# Reshaping a nanobody against a DUF1330 protein

The surface this nanobody (VHH) covers is a patchwork of helices, strands and loops, with hydrophobic side chains lying among polar and charged ones. It belongs to a DUF1330 domain-containing protein from Alphaproteobacteria, and the sequence shown may be just one domain.

Target sequence: MAKGYMVVHLNVTDPEQFERYREKVPATIAKYGGRYLVRGGAMETMEGDELPPRTVMLEFDSVEQAKAWYTSPEYQEIIGLRLGASTGQAQIVEGID

Starting nanobody: EVQLVESGGGLVQPGGSLRLSCAASGFTVSKARTAWFRQAPGKEREFVAESRPNLPPIYGASVVGRFTMSRDDSKNTVYLQMNSLRAEDTAVYYCAADVKIGGRYPQRYWGQGTLVTVSS

In silico complex, binder last:
């Protein structure tokens, strides 16, 4: 079964509120079997327009499990901290086998 | 010259309803991510709702089932219908939009807010 990836590009606009999100989100990810592959590592633009400067990549056992995490009561209770403290984009992407 | 102007706040009894409006200029609301937030006195700003171009809005856990976000593209205006209001919903409500100016990624713009007071 192909893995599921959550790929996020953010511009943090309220660092204090974002830190509260950062403290809470790992437990929600772990509960649904996810793990961090990238958590705000340094970025270099190779082509095209700049993306928002913070990248997060999560790996789950499947796209279905990534969606289960995203829609979970645990994550939905805290998602507002991220949405209020940052702008950007988020995608769930199917991996290869 | 991106502007967002909220209106429709006021005093309402518990269990009542209000509709907030956010008139936008300088961008097209149908092409931007728009959102509602609120801030009660002494509290941090709380996420209420966010539009998605081709999906239903996302709602905060405290308001899901009671609040509905919509828009009127002909008036370039975003709405928040608030039903079954509670004392806990008392806050200044803010409209926000993520708008791309120039060649950079979108930036968030905020309105000045409209006060909603839920009290008997």
């Amino acid at each position: 079964m192909a893995k599921g990836y959550m790929v996020v590009h953010l511009n943090v606009t309220d660092p204090e509120q974002f830190e509260r999100y950062r403290e809470k989100v790992p437990a929600t990810i772990a509960k649904y079997g996810g793990r961090y592959l990238v958590r705000g590592g340094a970025m270099e633009t190779m082509e095209g327009d700049e993306l928002p400067p913070r990248t997060v990549m999560l790996e789950f056992d499947s796209v279905e499990q990534a969606k289960a995490w995203y829609t979970s009561p645990e994550y939905q209770e805290i998602i507002g901290l991220r949405l209020g403290a940052s702008t950007g984009q988020a995608q769930i992407v199917e991996g290869i086998d | 010259e991106v502007q967002l102007v909220e209106s429709g706040g006021g005093l309402v009894q518990p269990g009542g309803s209000l509709r907030l409006s956010c008139a936008a200029s300088g961008f097209t609301v149908s092409k931007a991510r728009t959102a509602w937030f609120r801030q009660a006195p002494g509290k941090e700003r709380e996420f209420v709702a966010e539009s998605r171009p081709n999906l239903p809005p996302i709602y905060g856990a405290s308001v899901v089932g009671r609040f509905t976000m919509s828009r009127d593209d002909s008036k370039n205006t975003v709405y928040l219908q608030m039903n079954s209001l509670r004392a806990e919903d008392t806050a200044v409500y803010y409209c926000a939009a993520d708008v791309k100016i120039g060649g950079r990624y979108p930036q968030r713009y905020w309105g000045q807010g409209t006060l909603v007071t839920v009290s008997s």

All structures and outcomes here are computed, and none comes from an experiment. Residues are numbered sequentially along each chain, without an antibody numbering scheme. Every substitution is in the binder, and each design is made from and compared with the working design, the highest-ranking one up to that point.

## What comes of I to K at position 58, D to L at 98 and G to M at 103?

The design ranks far lower. Originally, the binder's I58 in CDR2 grazes the target's Y70 and Q76, while in CDR3, D98 rests against the target's T87 and G103 skims its D49. The variant cannot be placed reliably, and no single substitution can be blamed.

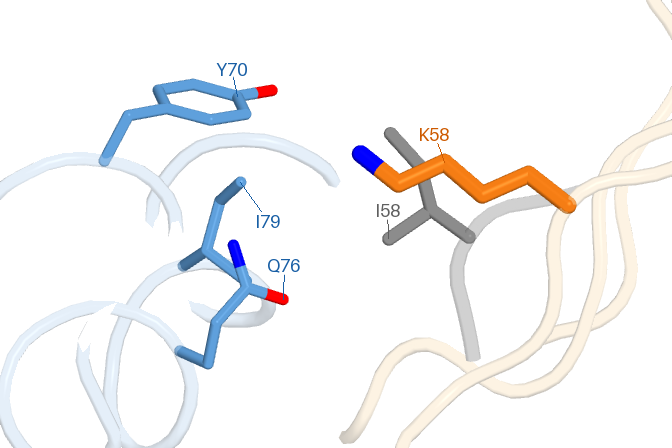
I to K at position 58 near the target's Y70, Q76 and I79, with the old side chain gray, the new one orange and target residues blue. These views use one predicted model apiece and draw its polar contacts as dashes; some don't hold up in repeat predictions, and the text doesn't count them.

## What does Q to Y at position 107 do?

The predicted effect is strongly negative. The binder's Q107, in CDR3, only brushes the target's N11, and with tyrosine no dependable binding arrangement emerges. The rigid ring may be hard to accommodate, but so light a contact does not explain the result.

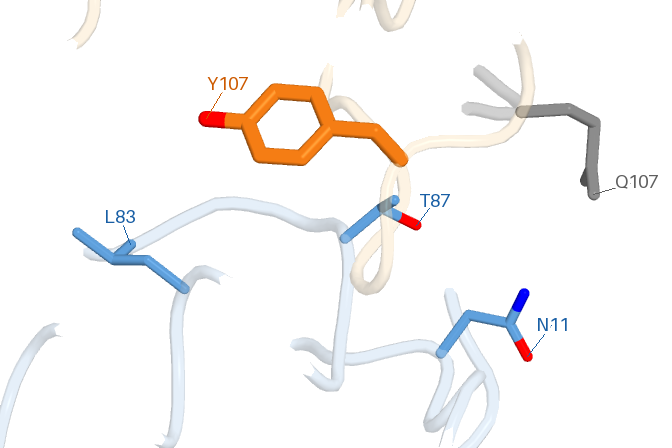
Q to Y at position 107, overlaid on the earlier design's pose, with the target's N11, L83 and T87.

## How does Y to L at position 105 fare?

The modelled interface deteriorates. The binder's Y105, in CDR3, lies against the target's N11 and the loop residues L51, P52 and P53. With leucine, the binder's placement becomes uncertain. Aromatic rings stack well against prolines, and hydrophobicity alone apparently cannot replace that fit.

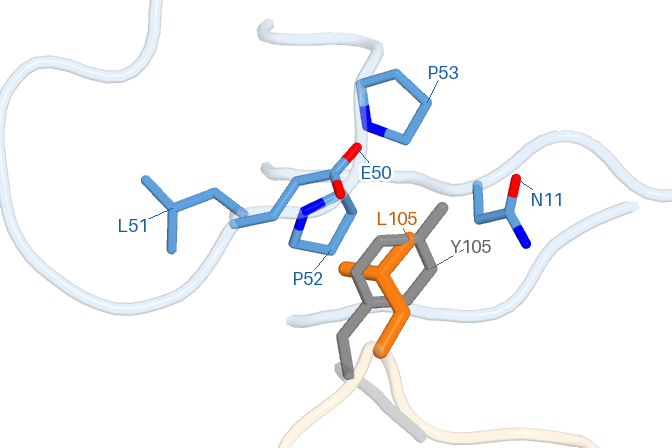
Y to L at position 105 beside the target's N11, L51, P52 and P53.

## What happens with I to S at position 58?

This design ranks lower. Isoleucine makes only glancing contact with the target's Y70 and Q76, yet the serine variant has no reliable orientation. A small polar group may give up useful hydrophobic cover beside the tyrosine ring.

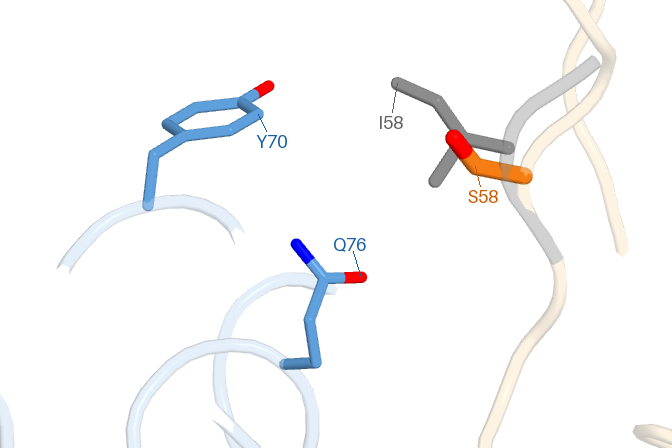
I to S at position 58 near the target's Y70 and Q76.

## What follows from R to K at position 33, D to K at 98 and Y to W at 105?

The modelled interface deteriorates sharply. Beforehand, the binder's R33 in CDR1 hydrogen-bonds to the backbone of the target's G88, D98 meets T87, and Y105 covers N11 and L51 through P53. Afterwards, the complex is too uncertain to read. Shorter reach, reversed charge or a larger ring could each contribute.

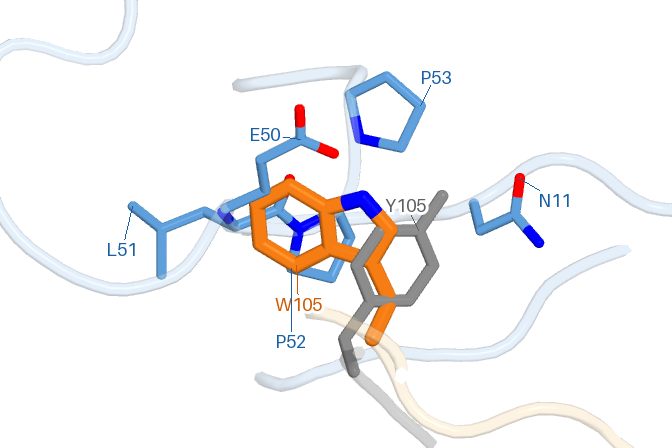
Y to W at position 105, overlaid on the earlier design's pose, with the target's N11, L51, P52 and P53.

## Where does R to N at position 108 lead?

The ranking is essentially unchanged, and the working design stays. Arginine at this CDR3 position hydrogen-bonds to the backbone of the target's L83 and leans on T87. Asparagine bonds instead to the target's T13 and the backbone of S86.

Elsewhere, the binder's P106 gains a backbone hydrogen bond to the target's T87, and framework residues F37 and F47 reach its G80 and I79, respectively. The binder's K100 loses its salt bridge to the target's D49. These gains and losses seem to cancel.

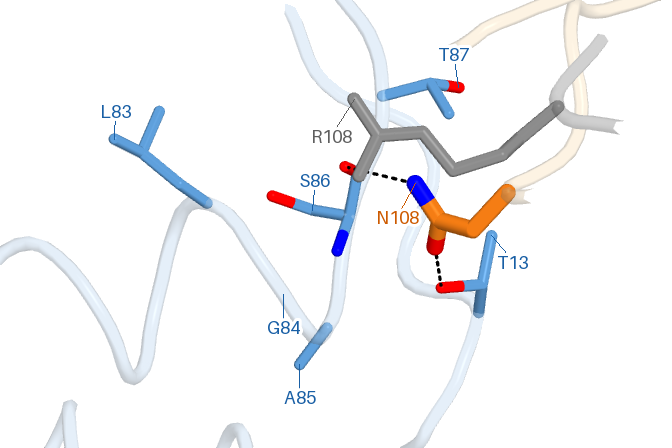
R to N at position 108 among the target's T13, L83, S86 and T87.

## What about R to Y at position 33, P to I at 106 and R to G at 108?

Together they rank much lower, with no trustworthy placement. The substitutions remove the arginines that bond to the target's backbone at G88 and L83, plus a CDR3 proline that grazes its T87. Lost hydrogen bonds and a looser loop are plausible causes, but they cannot be separated.

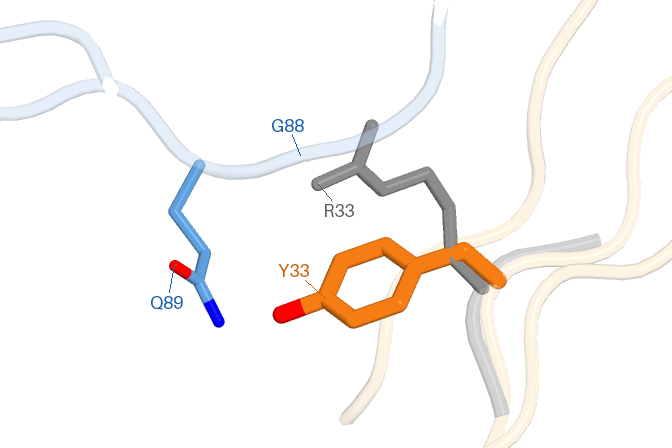
R to Y at position 33, overlaid on the earlier design's pose, with the target's G88 and Q89.

## How does Y to T at position 105 turn out?

Its predicted effect is heavily negative, and the binder finds no clear position. Threonine is short and partly polar, so it probably cannot cover the target's N11, L51, P52 and P53 as tyrosine does.

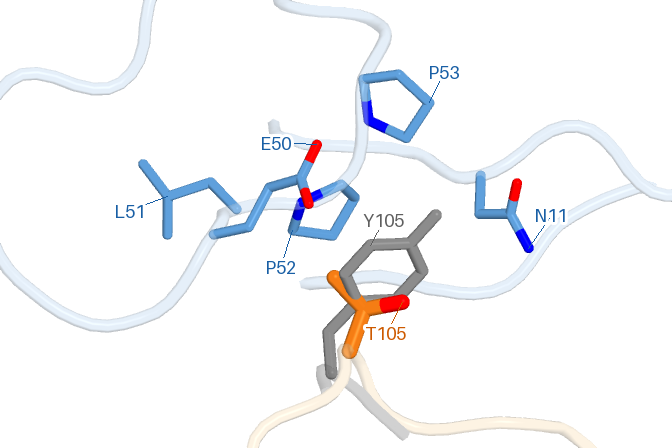
Y to T at position 105 beside the target's N11, L51, P52 and P53.

## What is the effect of R to K at position 108?

The modelled interface improves, and this becomes the working design. Lysine keeps arginine's hydrogen bond to the target's L83 backbone and its contact with T87, while adding a bond to the S86 backbone and contact with G84. Its compact charged tip may fit better among the backbone carbonyls where this helix gives way to a strand.

The binder's P106 also gains a backbone hydrogen bond to the target's T87, and framework E44 settles against its R20 and L81. Contact between the binder's F47 and the target's G80 is lost, as is the salt bridge from the binder's K100 to D49.

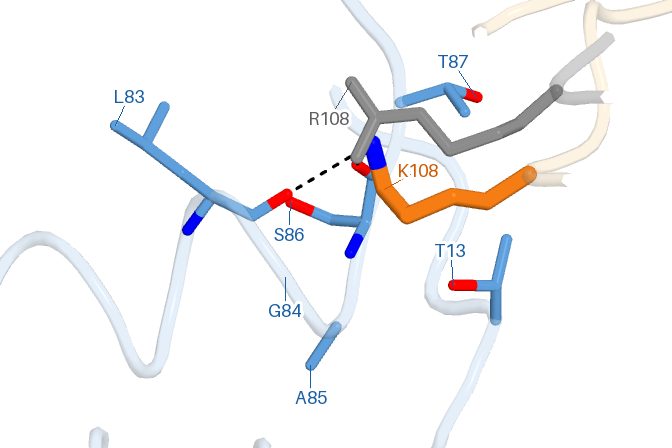
R to K at position 108 among the target's L83, G84, S86 and T87.

## What comes of Y to G at position 105?

The design ranks below the working design. Glycine has no side chain, and the position loses all steady contact with the target's N11, L51, P52 and P53. The binder's P106 picks up a backbone hydrogen bond to N11, which apparently does not make up for the uncovered patch.

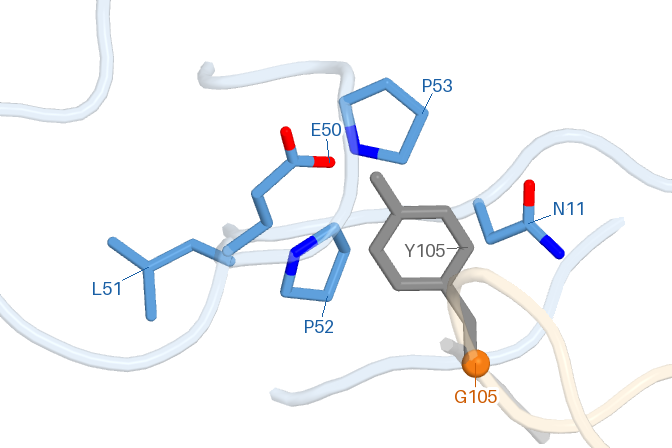
Y to G at position 105 beside the target's N11, L51, P52 and P53.

## What does R to T at position 104 do?

The predicted effect is about neutral, so the substitution is not kept. The binder's R104, in CDR3, forms a salt bridge with the target's E50, which threonine merely brushes. The charge pair seems to contribute little, as is common where water competes for both partners.

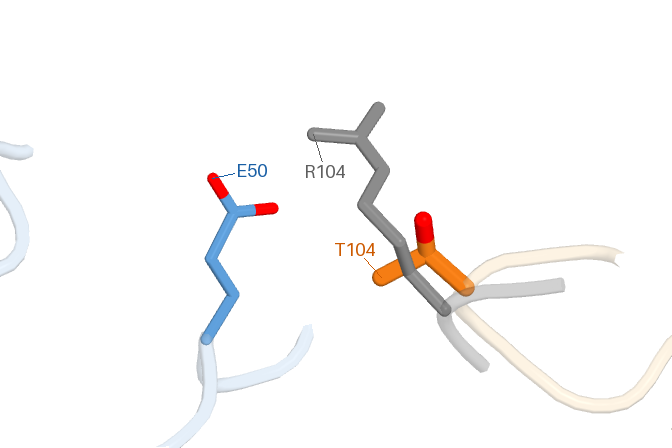
R to T at position 104 next to the target's E50.

## How does D to H at position 98 fare?

The modelled interface deteriorates severely. Aspartate sits against the target's T87, whereas histidine leaves the binder's placement unresolved. The ring may crowd the strand, or the missing negative charge may matter for the shape of CDR3.

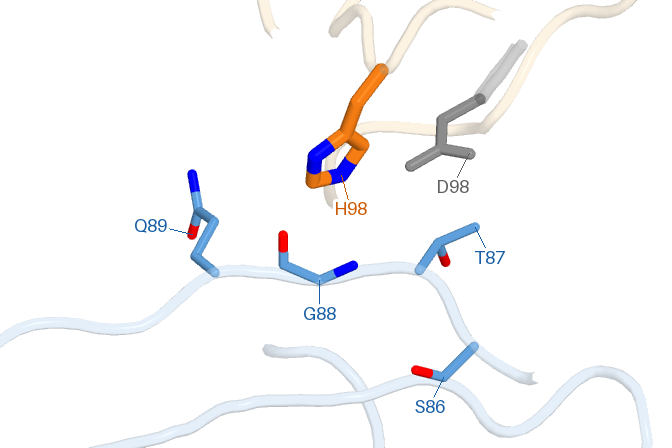
D to H at position 98 beside the target's S86, T87, G88 and Q89.

## What happens with Y to V at position 105, P to T at 106 and Q to W at 107?

This combination ranks far lower and yields no credible arrangement. In the working design, Y105 covers the target's N11 and L51 through P53, P106 touches T87 and bonds to it through the backbone, and Q107 skims N11, T13 and T87. Rewriting this whole stretch may distort CDR3, though the cause is not isolated.

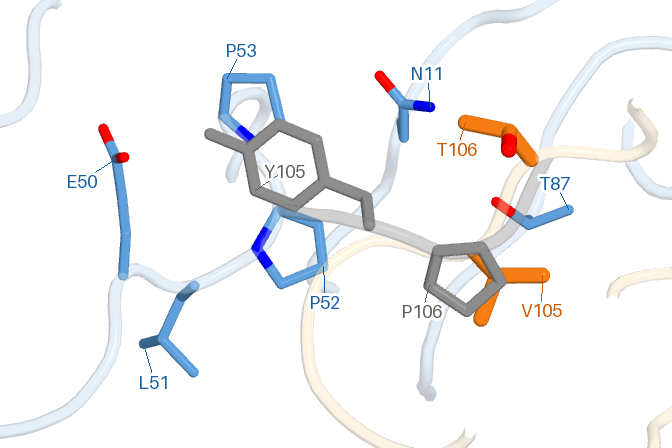
Y to V at position 105 and P to T at 106, with the target's N11, L51, P52, P53 and T87.

## Where does K to L at position 108 lead?

The predicted effect is markedly negative. Lysine's hydrogen bonds to the target's L83 and S86 backbone vanish, and leucine only grazes T13, L83, G84 and T87. The binder's F47 regains the target's G80, while E44 loses L81. Unlike arginine, asparagine and lysine, leucine has no side-chain hydrogen-bond donor, which probably accounts for the drop.

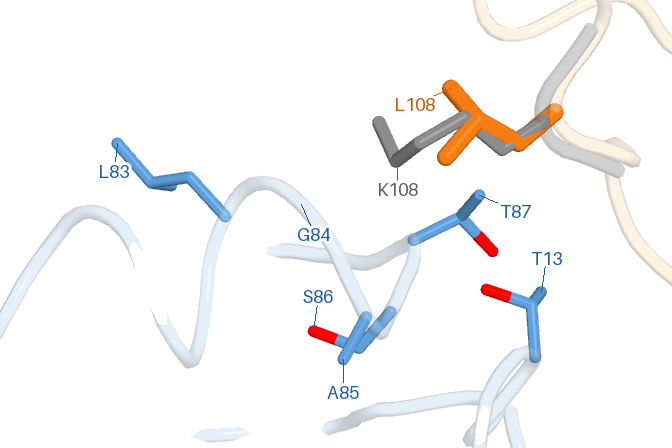
K to L at position 108 among the target's T13, L83, G84, S86 and T87.

## How does D to T at position 98 turn out?

It ranks lower. Threonine touches the target's T87 just as aspartate does, but the binder's P106 no longer nestles against that residue. This suggests that aspartate helps position the rest of CDR3, something similar size alone does not achieve.

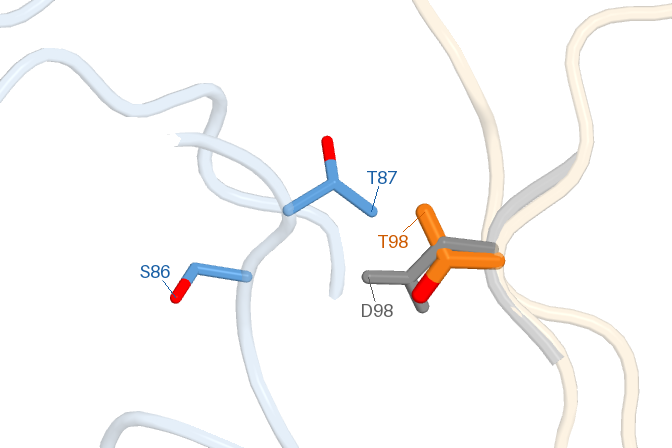
D to T at position 98 beside the target's S86 and T87.

## What follows from E to I at position 50, Y to I at 105 and P to A at 106?

The modelled interface improves, and all three substitutions enter the working design. The binder's E50, in CDR2, has by now no steady target contact, while isoleucine there meets the target's L83, a natural hydrophobic partner. I105 keeps tyrosine's contacts with the target's N11, L51 and P52 but gives up P53. A106 preserves proline's contact and backbone hydrogen bond with T87 and adds a backbone bond to N11. Unlike proline, alanine has a backbone NH to donate.

Elsewhere, the binder's F47 regains the target's G80, and R104 makes contact and a salt bridge with D49. The binder's R33 loses its bond to G88, and E44 its close packing with R20 and L81. No substitution can be credited alone, and I105 may simply be tolerated in this company.

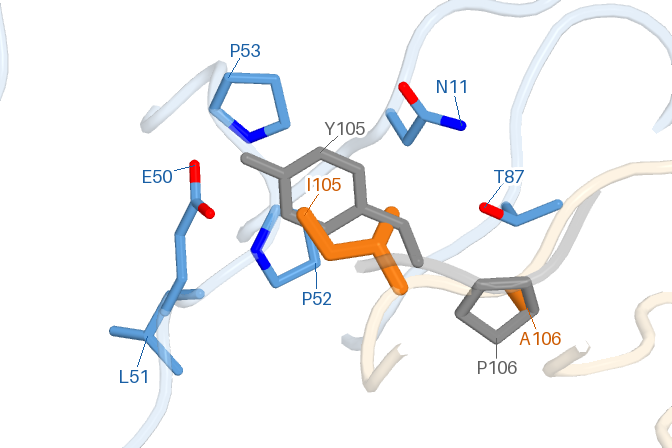
Y to I at position 105 and P to A at 106, with the target's N11, L51, P52, P53 and T87.

## What about K to P at position 108?

The predicted effect is negative. Proline still touches the target's T13 and T87, but loses G84 and cannot make lysine's hydrogen bonds to the L83 and S86 backbone. The binder's R104 also lets go of the target's D49, and A106 loses its bond to N11, suggesting a disturbance along CDR3.

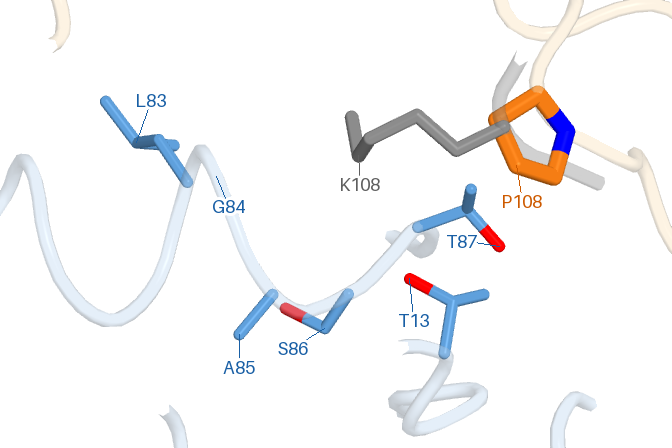
K to P at position 108 among the target's T13, L83, G84, S86 and T87.

## What is the effect of I to M at position 58?

The design ranks higher and becomes the working design. Isoleucine only skirts the target's Y70, Q76 and I79, whereas methionine lies against Y70. The binder's K108 also gains closer contact with the target's S86. A longer, flexible, sulfur-bearing side chain probably reaches the aromatic ring better than isoleucine or serine can.

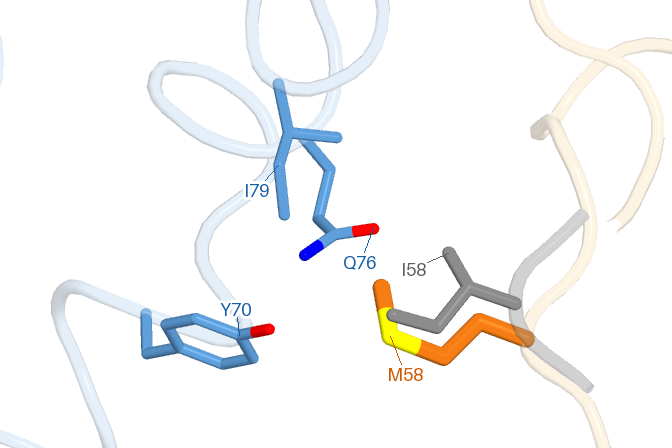
I to M at position 58 near the target's Y70, Q76 and I79.

## What does D to Y at position 98 do?

The modelled interface deteriorates greatly. Aspartate fits against the target's T87, but the tyrosine variant cannot be positioned with any certainty. As with histidine, added bulk and lost charge are both possible causes.

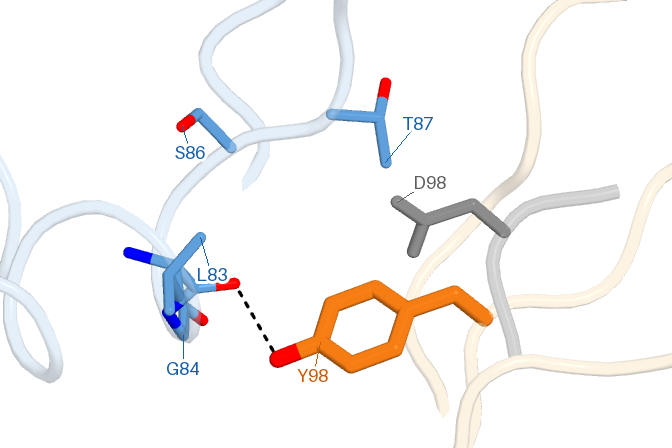
D to Y at position 98 near the target's L83, G84, S86 and T87.

## What does this target want from a binder?

The best design overall carries E to I at position 50, I to M at 58, Y to I at 105, P to A at 106 and R to K at 108. It ranks far above the start, and its interface is predicted with confidence.

Final nanobody: EVQLVESGGGLVQPGGSLRLSCAASGFTVSKARTAWFRQAPGKEREFVAISRPNLPPMYGASVVGRFTMSRDDSKNTVYLQMNSLRAEDTAVYYCAADVKIGGRIAQKYWGQGTLVTVSS

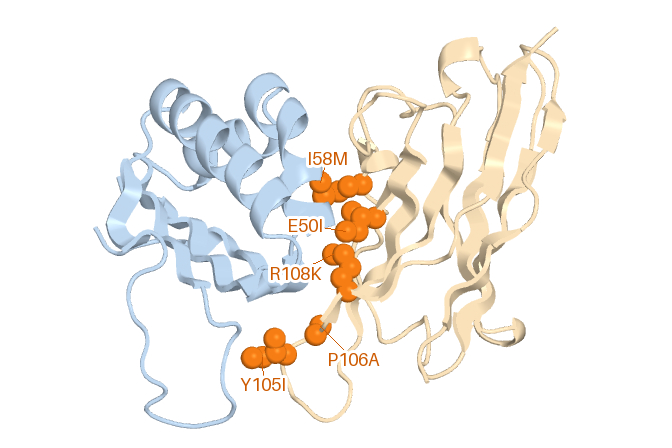
The final complex, with the target pale blue, the binder pale orange and side chains that differ from the start as orange spheres.

The predictions favor a CDR3 that hydrogen-bonds along the target's N11 and L83 through T87. Binder position 108 needs a side-chain donor, with lysine the best of those tried, and position 98 prefers aspartate beside T87. The backbone of A106 bonds to both N11 and T87. Position 105 should cover the target's N11, L51 and P52, using tyrosine or, alongside I50 and A106, isoleucine.

The helical surface suits hydrophobic side chains: the binder's F37, F47 and I50 gather around the target's L83, and M58 meets Y70. Charged residues complete the modelled interface. The binder's E44 pairs with the target's R20, and R45 pairs with D14 while hydrogen-bonding to Q17 and the G84 backbone, though neither framework residue is varied here. The binder's R104 pairs with D49, but its earlier bridge to the target's E50 appears dispensable.

The predictions weigh against leucine or proline at binder position 108, rings or threonine at 98, tyrosine at 107, serine at 58, and glycine, threonine or leucine as lone substitutions at 105.